The target is a DUF4219 domain-containing protein from Araneoidea, and the binder is a nanobody, with each chain numbered sequentially from its first residue.

Target sequence: MDVSIEKLNATNYSTWKEDVKVVLMEKGSWRIITEEEKVPTKLSGCEGEEERTYQKLLKVYNLRKDRAYSVIYLSPEKEYRSLIAGIEDPVIAWKILEEHFRPDSRARAIGLTEEFFSCRVCPDEDIHSQKFP

Starting binder sequence: EVQLVESGGGLVQTGDSLRLSCAASGSTGSIEYSAWFRQAPGKQRELVARVFGDSPPYYADFAKVRFTISRDTAKQTVYLQMSSLRPEDTAVYYCAVASGRKLYWGQGTQVTVSS

The two are predicted to dock like this:
């Protein structure tokens, strides 16, 4: 990997995620991760479609898929690699890491926002600091 | 869409065994990944064991000797056999599977090991 990024640790998931996304975009693989680019499929019974063309597309897709897994696998600190080691589907591996670091959206958002967010839980108290529903 | 239901948790004594089950239902298709995680009070969720494809199971260090993951593909069920349980194994245990490149989780089953 030519681009140096900070390895995934306990505190940097949000930054790490964006940095790895940029690396995957540069390698032409990000749309595989989002599944916007689908695995090539052979059209059943289709005349005019070359079997050789399908096999070339599949080969290129698989190469890019494996490169994406390599980026995702090598980017965490070793303690987090165990979550995805041997899971050589980069889409699954990416989702495993995302779920591991996903805050509980309700409970964690409330805990994180106690002093810093202006949104409130009706109809109780101002949530900017000490006020909560 | 895949739904997961864990069962088999409960209150047991140090040294006991438990078998956790995770039954998958719905549009399960091919399940390429099956795993058990656990989350103890005040700790992050951690991997216990997993199976991917036809590869041998992977186990966290604390689980290698005492726990066994297995699956019954006909029943679409994944198991965690836990033996020689200790108080530090107390946690909510979660099943996870991947099917169609989507990751699904159960709601968890509580395991409590008293001394």
């Amino acid at each position: 990997m030519d681009v140096s990024i900070e390895k995934l640790n306990a505190t940097n998931y949000s930054t790490w995620k964006e940095d790895v996304k940029v690396v995957l975009m540069e390698k032409g693989s990000w749309r595989i991760i989002t599944e916007e680019e689908k695995v090539p499929t052979k059209l059943s019974g289709c005349e005019g479609e070359e079997e050789r063309t399908y096999q070339k597309l599949l080969k290129v897709y698989n190469l890019r898929k494996d490169r994406a897994y390599s980026v995702i696998y090598l980017s965490p600190e070793k303690e987090y690699r165990s979550l995805i080691a041997g899971i050589e589907d980069p889409v699954i591996a990416w989702k495993i890491l995302e779920e591991h670091f996903r805050p509980d959206s309700r409970a964690r958002a409330i805990g994180l926002t106690e002093e810093f967010f202006s949104c409130r839980v009706c109809p109780d108290e101002d949530i900017h600091s000490q006020k909560f529903p | 869409e895949v739904q997961l239901v864990e069962s088999g948790g409960g209150l047991v004594q140090t040294g006991d065994s438990l078998r956790l089950s995770c039954a998958a239902s719905g549009s399960t298709g091919s399940i390429e990944y099956s795993a058990w995680f656990r989350q103890a009070p005040g700790k992050q969720r951690e991997l216990v064991a997993r199976v991917f494809g036809d590869s041998p199971p992977y186990y966290a260090d604390f689980a290698k000797v005492r726990f066994t993951i297995s699956r019954d593909t006909a029943k679409q069920t994944v198991y965690l056999q836990m033996s020689s349980l200790r108080p530090e194994d107390t946690a909510v245990y979660y099943c996870a599977v991947a099917s169609g490149r989507k990751l699904y989780w159960g709601q968890g089953t509580q395991v409590t090991v008293s001394s």

Every structure and every binding result described here comes from computation; nothing was measured at the bench.

If the F52Y variant were made, would it lose grip on the target? No, its grip is predicted to tighten, and it becomes the best design so far. Residue 52 sits in the binder's CDR2, where Phe52 packs against target Ile87. Tyr52 keeps that contact and also reaches target Gly86. The whole pose shifts a little, and binder Leu47 now packs on target Leu83 while binder Gln39 hydrogen-bonds to target Asp104. Tyrosine keeps the aromatic ring and adds a polar hydroxyl, which probably suits a site that is part greasy and part polar.

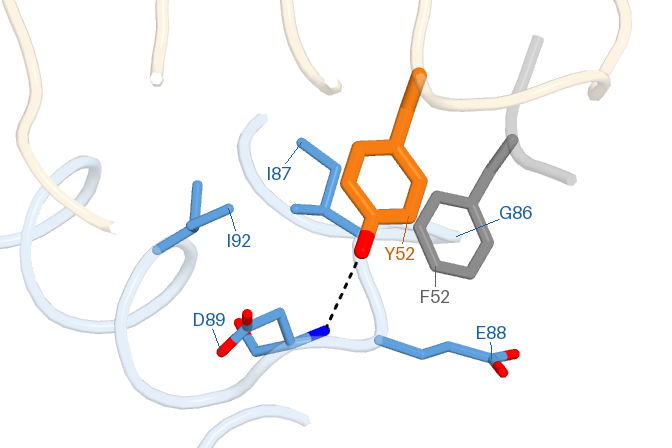
Close-up of F52Y, with the old side chain in gray, the new one in orange and target residues Gly86, Ile87, Glu88, Asp89 and Ile92 in blue. Each close-up shows one of several predicted models, with close polar atoms joined by dashes; the description keeps to bonds found in a majority of the models.

Is A98V + R101K + L103F, a triple change in CDR3, expected to be affinity-enhancing or affinity-reducing? Expected to be reducing, so the F52Y design stays the best so far. Val98 still packs on target Ile92, as Ala98 did. Phe103 trades Leu103's contact with target Lys95 for one with Glu99, keeping Ile96. The larger loss is at 101. Arg101 forms a salt bridge with target Asp89, a hydrogen bond to Tyr61 and a backbone hydrogen bond to Lys95; Lys101 keeps only the salt bridge and comes near target Lys65, a like charge. That is a plausible cause, though the three changes are not separated.

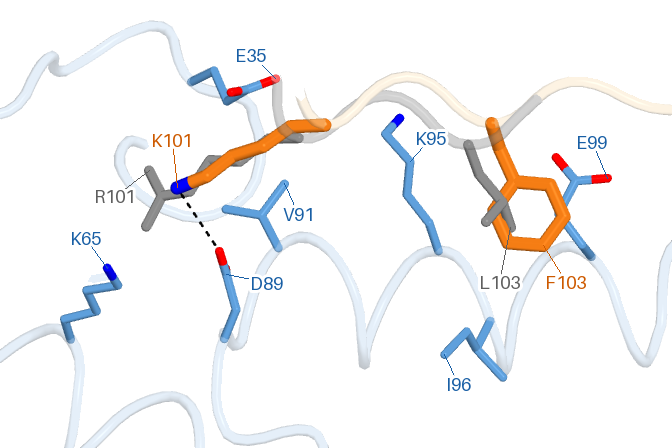
Close-up of R101K and L103F, with target residues Glu35, Lys65, Asp89, Val91, Lys95, Ile96 and Glu99.

Estimate whether Y52F + Y58S + R101K improves, impairs, or maintains binding. It likely impairs it, by a large margin in the predictions, and the best design so far is unchanged. The model gives no trustworthy placement for this variant, so only the old contacts can be read: binder Tyr52 on target Gly86 and Ile87, Tyr58 in CDR2 on target Ser82, and Arg101 on its cluster around Asp89. Y52F merely restores the starting residue, so the size of the fall probably owes more to the other two changes, singly or together.

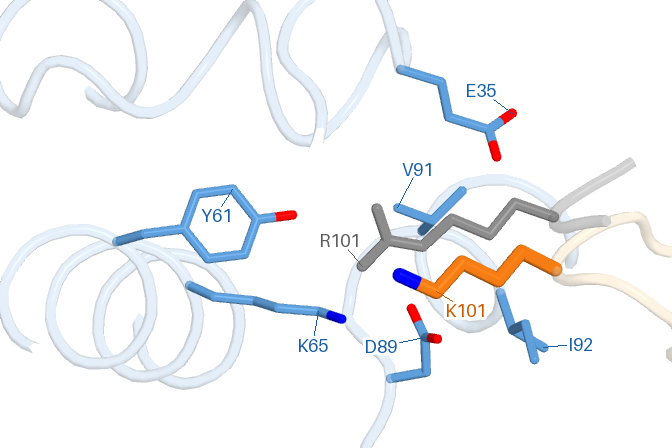
Close-up of R101K, with target residues Glu35, Tyr61, Lys65, Asp89, Val91 and Ile92.

Is Y52F + Y58V + R101G likely to be harmful to binding? Yes, likely very harmful according to the predictions, and the variant is not carried forward. Again no reliable pose emerges. Gly101 has no side chain, so it cannot supply Arg101's salt bridge to target Asp89 or its hydrogen bond to target Tyr61. Val58 is greasy but lacks the ring that Tyr58 lays on target Ser82. Either loss could matter, and this variant cannot say which dominates.

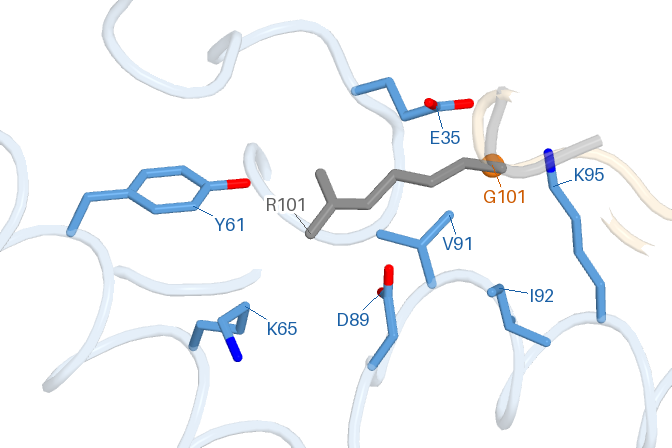
Close-up of R101G, the variant laid onto the earlier design's pose, with target residues Glu35, Tyr61, Lys65, Asp89, Val91, Ile92 and Lys95.

What happens to affinity for the target when Y58N is introduced into the binder? Predicted affinity falls sharply, and the best design so far stands. This change is alone, so the result belongs to position 58. Tyr58 packs on target Ser82; Asn58 holds no lasting contact with the target. The pose shifts too, costing binder Leu47 its packing on target Leu83, and binder Arg50 and Gln39 one hydrogen bond each. Asparagine is probably too small to fill the space the tyrosine occupied.

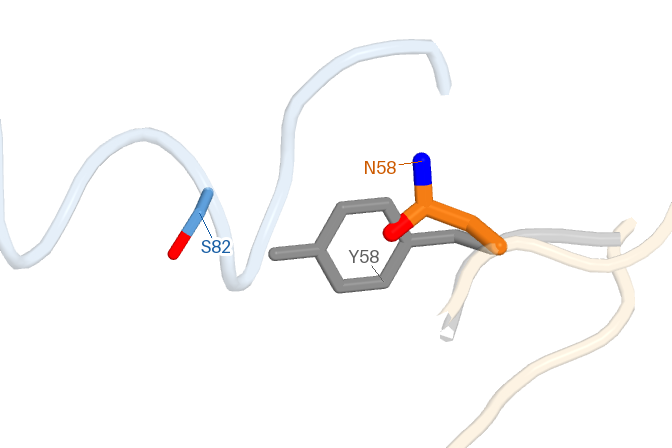
Close-up of Y58N, with target residue Ser82.

If the Y33N variant were made, would it lose grip on the target? Yes, its grip is predicted to loosen greatly, and the earlier design is kept. Tyr33, in CDR1, packs on target Ile87 and Ile96. The modelled position of Asn33 is too uncertain to interpret, but a small polar side chain is likely a poor partner for two isoleucines. Since nothing else changes, the loss can be assigned to this position.

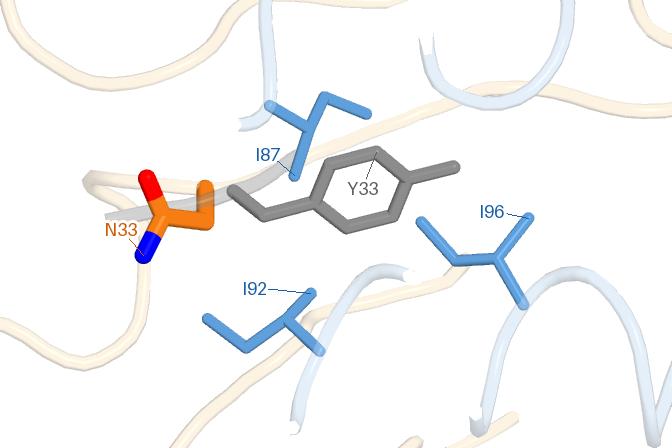
Close-up of Y33N, the variant laid onto the earlier design's pose, with target residues Ile87, Ile92 and Ile96.

Is Y33V + R50S + R101P expected to be affinity-enhancing or affinity-reducing? Expected to be strongly reducing, so nothing is carried forward. Three contact residues change at once: Tyr33 on the target's isoleucines, Arg50 in CDR2, which hydrogen-bonds to the backbone of target Ser82, Leu83 and Ala85, and Arg101 on target Asp89. The replacements are all smaller and uncharged, which probably strips away much of the contact, but the model settles on no dependable pose and the blame cannot be divided.

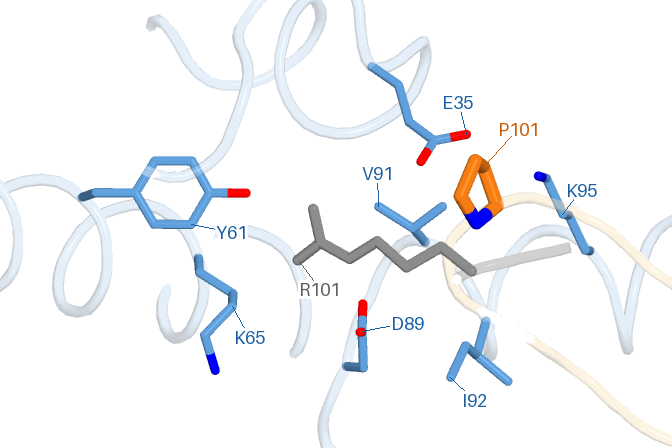
Close-up of R101P, the variant laid onto the earlier design's pose, with target residues Glu35, Tyr61, Lys65, Asp89, Val91, Ile92 and Lys95.

Estimate whether R50N improves, impairs, or maintains binding. It likely maintains it: the prediction is about level, and the best design so far is retained. Asn50 keeps one hydrogen bond, to the backbone of target Ala85, and gives up those to Ser82 and Leu83 along with the packing on Ile87. As the pose shifts, binder Tyr33 gains target Ile92, Phe37 gains Leu83 and Gln44 hydrogen-bonds to Tyr80, while binder Arg45 loses its salt bridge with target Glu99. Gains and losses seem to offset each other.

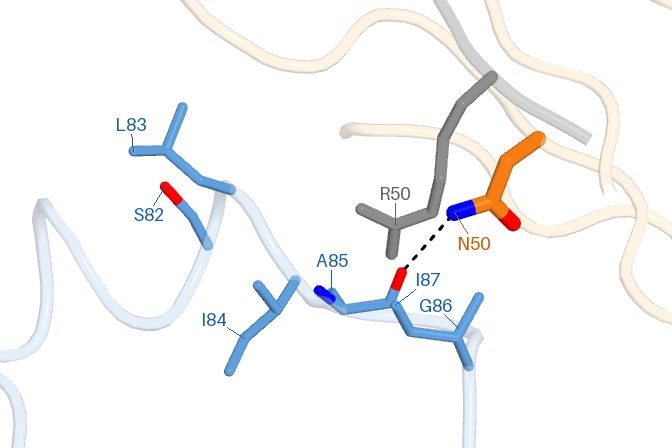
Close-up of R50N, with target residues Ser82, Leu83, Ile84, Ala85, Gly86 and Ile87.

Is Y52E + R101H + L103I likely to be harmful to binding? Yes, likely very harmful by the predictions, and the best design so far remains in place. Glu52 would put a negative charge where Tyr52 packs on target Gly86 and Ile87, close to target Glu88 and Asp89, and like charges repel. His101 is shorter than Arg101 and less reliably charged. Ile103 is nearly the same size as Leu103, which packs on target Lys95 and Ile96. With no confident placement, these remain candidate reasons only.

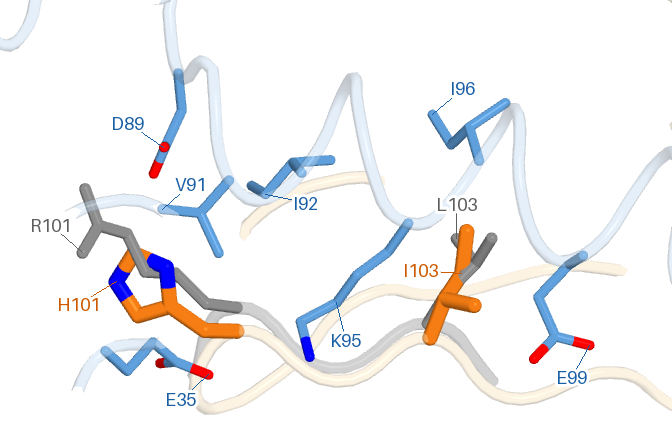
Close-up of R101H and L103I, with target residues Glu35, Asp89, Val91, Ile92, Lys95, Ile96 and Glu99.

What happens to affinity for the target when Y52T is introduced into the binder? Predicted affinity falls steeply, and Tyr52 is kept. The contacts alone do not foretell this: Thr52 still touches target Gly86 and Ile87 and even adds a hydrogen bond to the backbone of Gly86. What goes is the aromatic ring, and, as the pose shifts, binder Arg50's packing on target Ile87. The lost bulk is the likeliest reason.

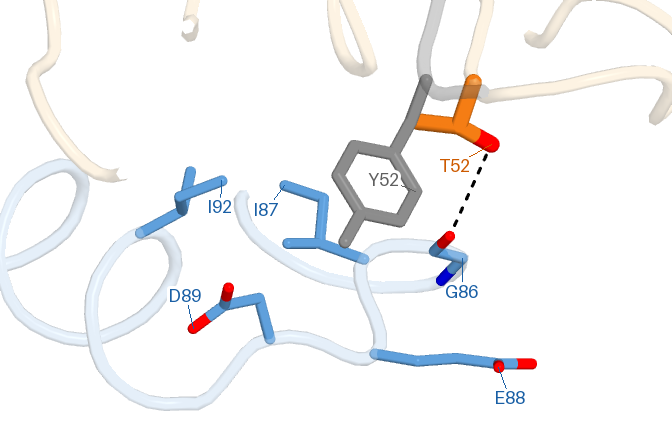
Close-up of Y52T, with target residues Gly86, Ile87, Glu88, Asp89 and Ile92.

If the Y58S + R101G + K102R variant were made, would it lose grip on the target? Yes, its grip is predicted to loosen greatly, and the best design so far holds. Binder Lys102 only grazes target Lys95, and K102R keeps the positive charge, so it is the least likely culprit. Y58S removes a ring from target Ser82 and R101G removes the charge facing target Asp89. The variant's own pose is too unsure to show more.

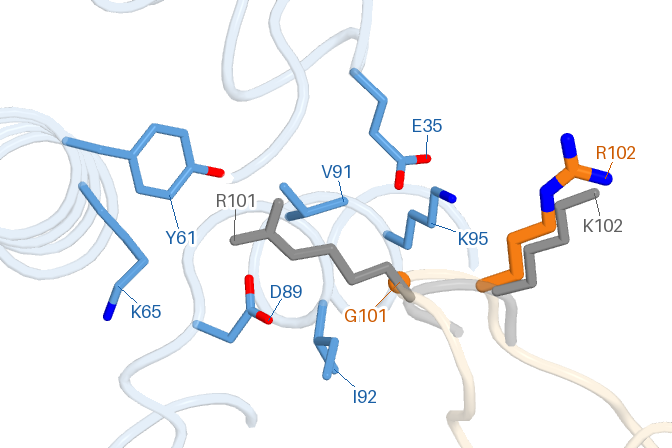
Close-up of R101G and K102R, the variant laid onto the earlier design's pose, with target residues Glu35, Tyr61, Lys65, Asp89, Val91, Ile92 and Lys95.

Is Y33M + R50Y + R101A expected to be affinity-enhancing or affinity-reducing? Expected to be strongly reducing, and the design is left as it was. Met33 is greasy but not aromatic, Tyr50 swaps a charged side chain for a ring, and Ala101 cannot make Arg101's salt bridge to target Asp89. That last loss is a reasonable suspect, yet the three changes arrive together and no clear pose supports a firmer reading.

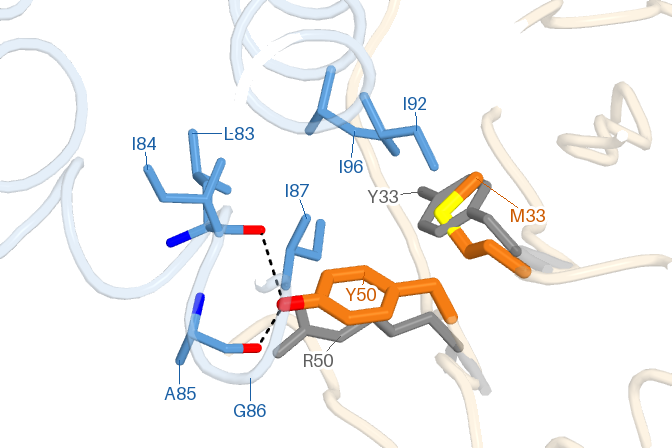
Close-up of R50Y and Y33M, with target residues Leu83, Ile84, Ala85, Gly86, Ile87, Ile92 and Ile96.

Estimate whether Y52R improves, impairs, or maintains binding. It likely impairs it, again by a large predicted margin, so Tyr52 stays. Arg52 gains a salt bridge with target Glu88 and a hydrogen bond to the backbone of Gly86, but gives up the packing on Ile87. Binder Arg50 also loses its hydrogen bonds to the backbone of target Ser82 and Leu83. The new charge pairing apparently does not repay the lost aromatic contact.

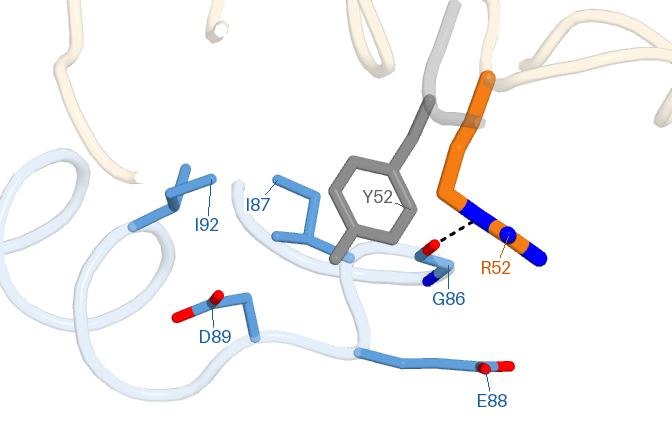
Close-up of Y52R, with target residues Gly86, Ile87, Glu88, Asp89 and Ile92.

Is Y58H likely to be harmful to binding? Yes, likely very harmful in the predictions, and the best design so far is unchanged. His58 has a ring, but a smaller one, and it only brushes target Ser82, where Tyr58 packs. Elsewhere, binder Arg45 loses its salt bridge with target Glu99 and Arg50 its hydrogen bond to the backbone of Ser82. Size, and not just aromaticity, seems to count here.

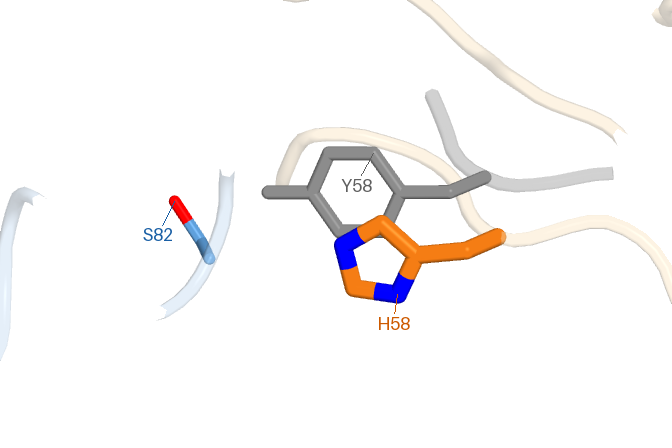
Close-up of Y58H, with target residue Ser82.

What happens to affinity for the target when T28I + R50N + S55N is introduced into the binder? Predicted affinity rises, and this variant becomes the best design so far. Ile28, in CDR1, has no steady contact with the target, and neither did Thr28. Asn50 again bonds to the backbone of target Ala85. Asn55, in CDR2, forms a hydrogen bond to target Glu88 that Ser55 lacked, and binder Tyr52 now packs on Glu88 as well. R50N alone was about neutral, so the gain probably comes from S55N, T28I or the combination; the new hydrogen bond favors S55N without proving it.

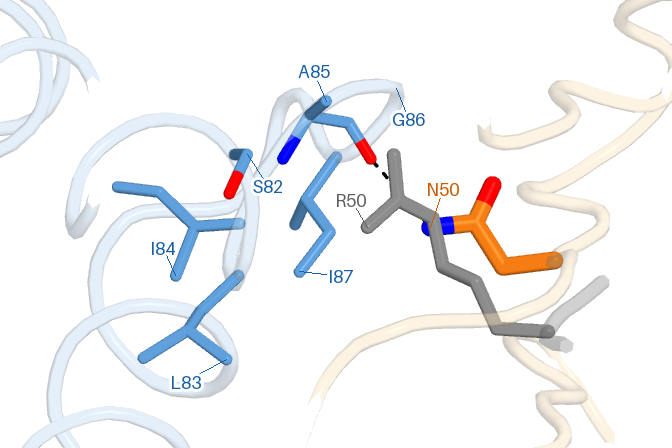
Close-up of R50N, with target residues Ser82, Leu83, Ile84, Ala85, Gly86 and Ile87.

If the Y33W + Y58E + R101L variant were made, would it lose grip on the target? Yes, its grip is predicted to loosen greatly, and the previous variant is kept. In that design, binder Tyr33 packs on target Ile87, Ile92 and Ile96, Tyr58 on Ala85, and Arg101 pairs with Asp89. Trp33 is still aromatic, though bulkier. Glu58 puts a charge where a ring packed, and Leu101 cannot form the salt bridge. No pose is solid enough to apportion the loss.

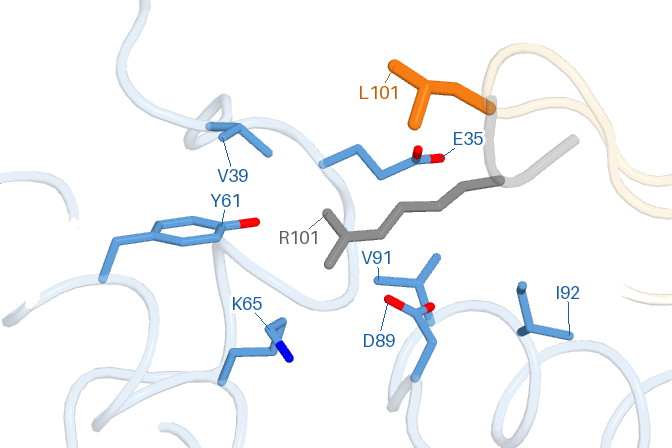
Close-up of R101L, the variant laid onto the earlier design's pose, with target residues Glu35, Val39, Tyr61, Lys65, Asp89, Val91 and Ile92.

The overall best is therefore the design carrying F52Y + T28I + R50N + S55N, predicted to bind far better than the start, with moderate confidence in its modelled interface.

Final binder sequence: EVQLVESGGGLVQTGDSLRLSCAASGSIGSIEYSAWFRQAPGKQRELVANVYGDNPPYYADFAKVRFTISRDTAKQTVYLQMSSLRPEDTAVYYCAVASGRKLYWGQGTQVTVSS

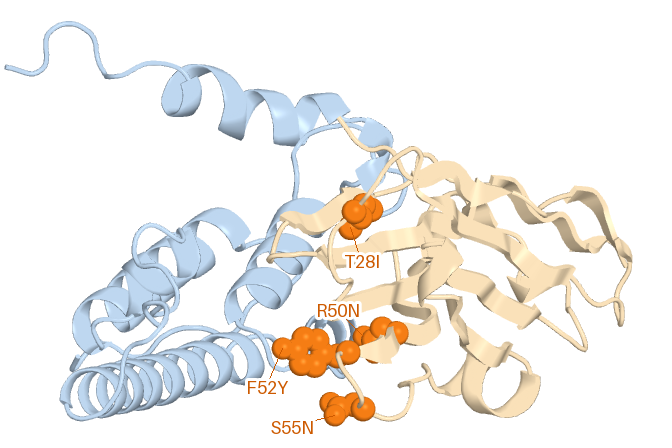
The whole final complex, with the target in pale blue, the binder in pale orange and the side chains that differ from the start as orange spheres.

What does this target want from a binder? The predictions favor large aromatic side chains at three positions. Tyr33 covers target Ile87, Ile92 and Ile96, and asparagine fails there on its own. Tyr52 lies along target residues 87 to 89; phenylalanine is serviceable but weaker, while threonine and arginine fail despite making new polar contacts. Tyr58 sits by target Ala85, and asparagine and histidine each fail alone. Arg101 looks important for pairing with target Asp89 and Tyr61: every variant that replaces it does worse, even with lysine, but always alongside other changes, so its share is unproven. Position 50 is more forgiving, since asparagine serves about as well as arginine. Asn55, facing target Glu88, is promising but not isolated. Leu103 and Ala98 touch the target's Ile96 and Ile92 respectively, and changes there were never tested alone. The predictions advise against shrinking the tyrosines, trading Tyr52 for a charge, or giving up the positive charge at 101.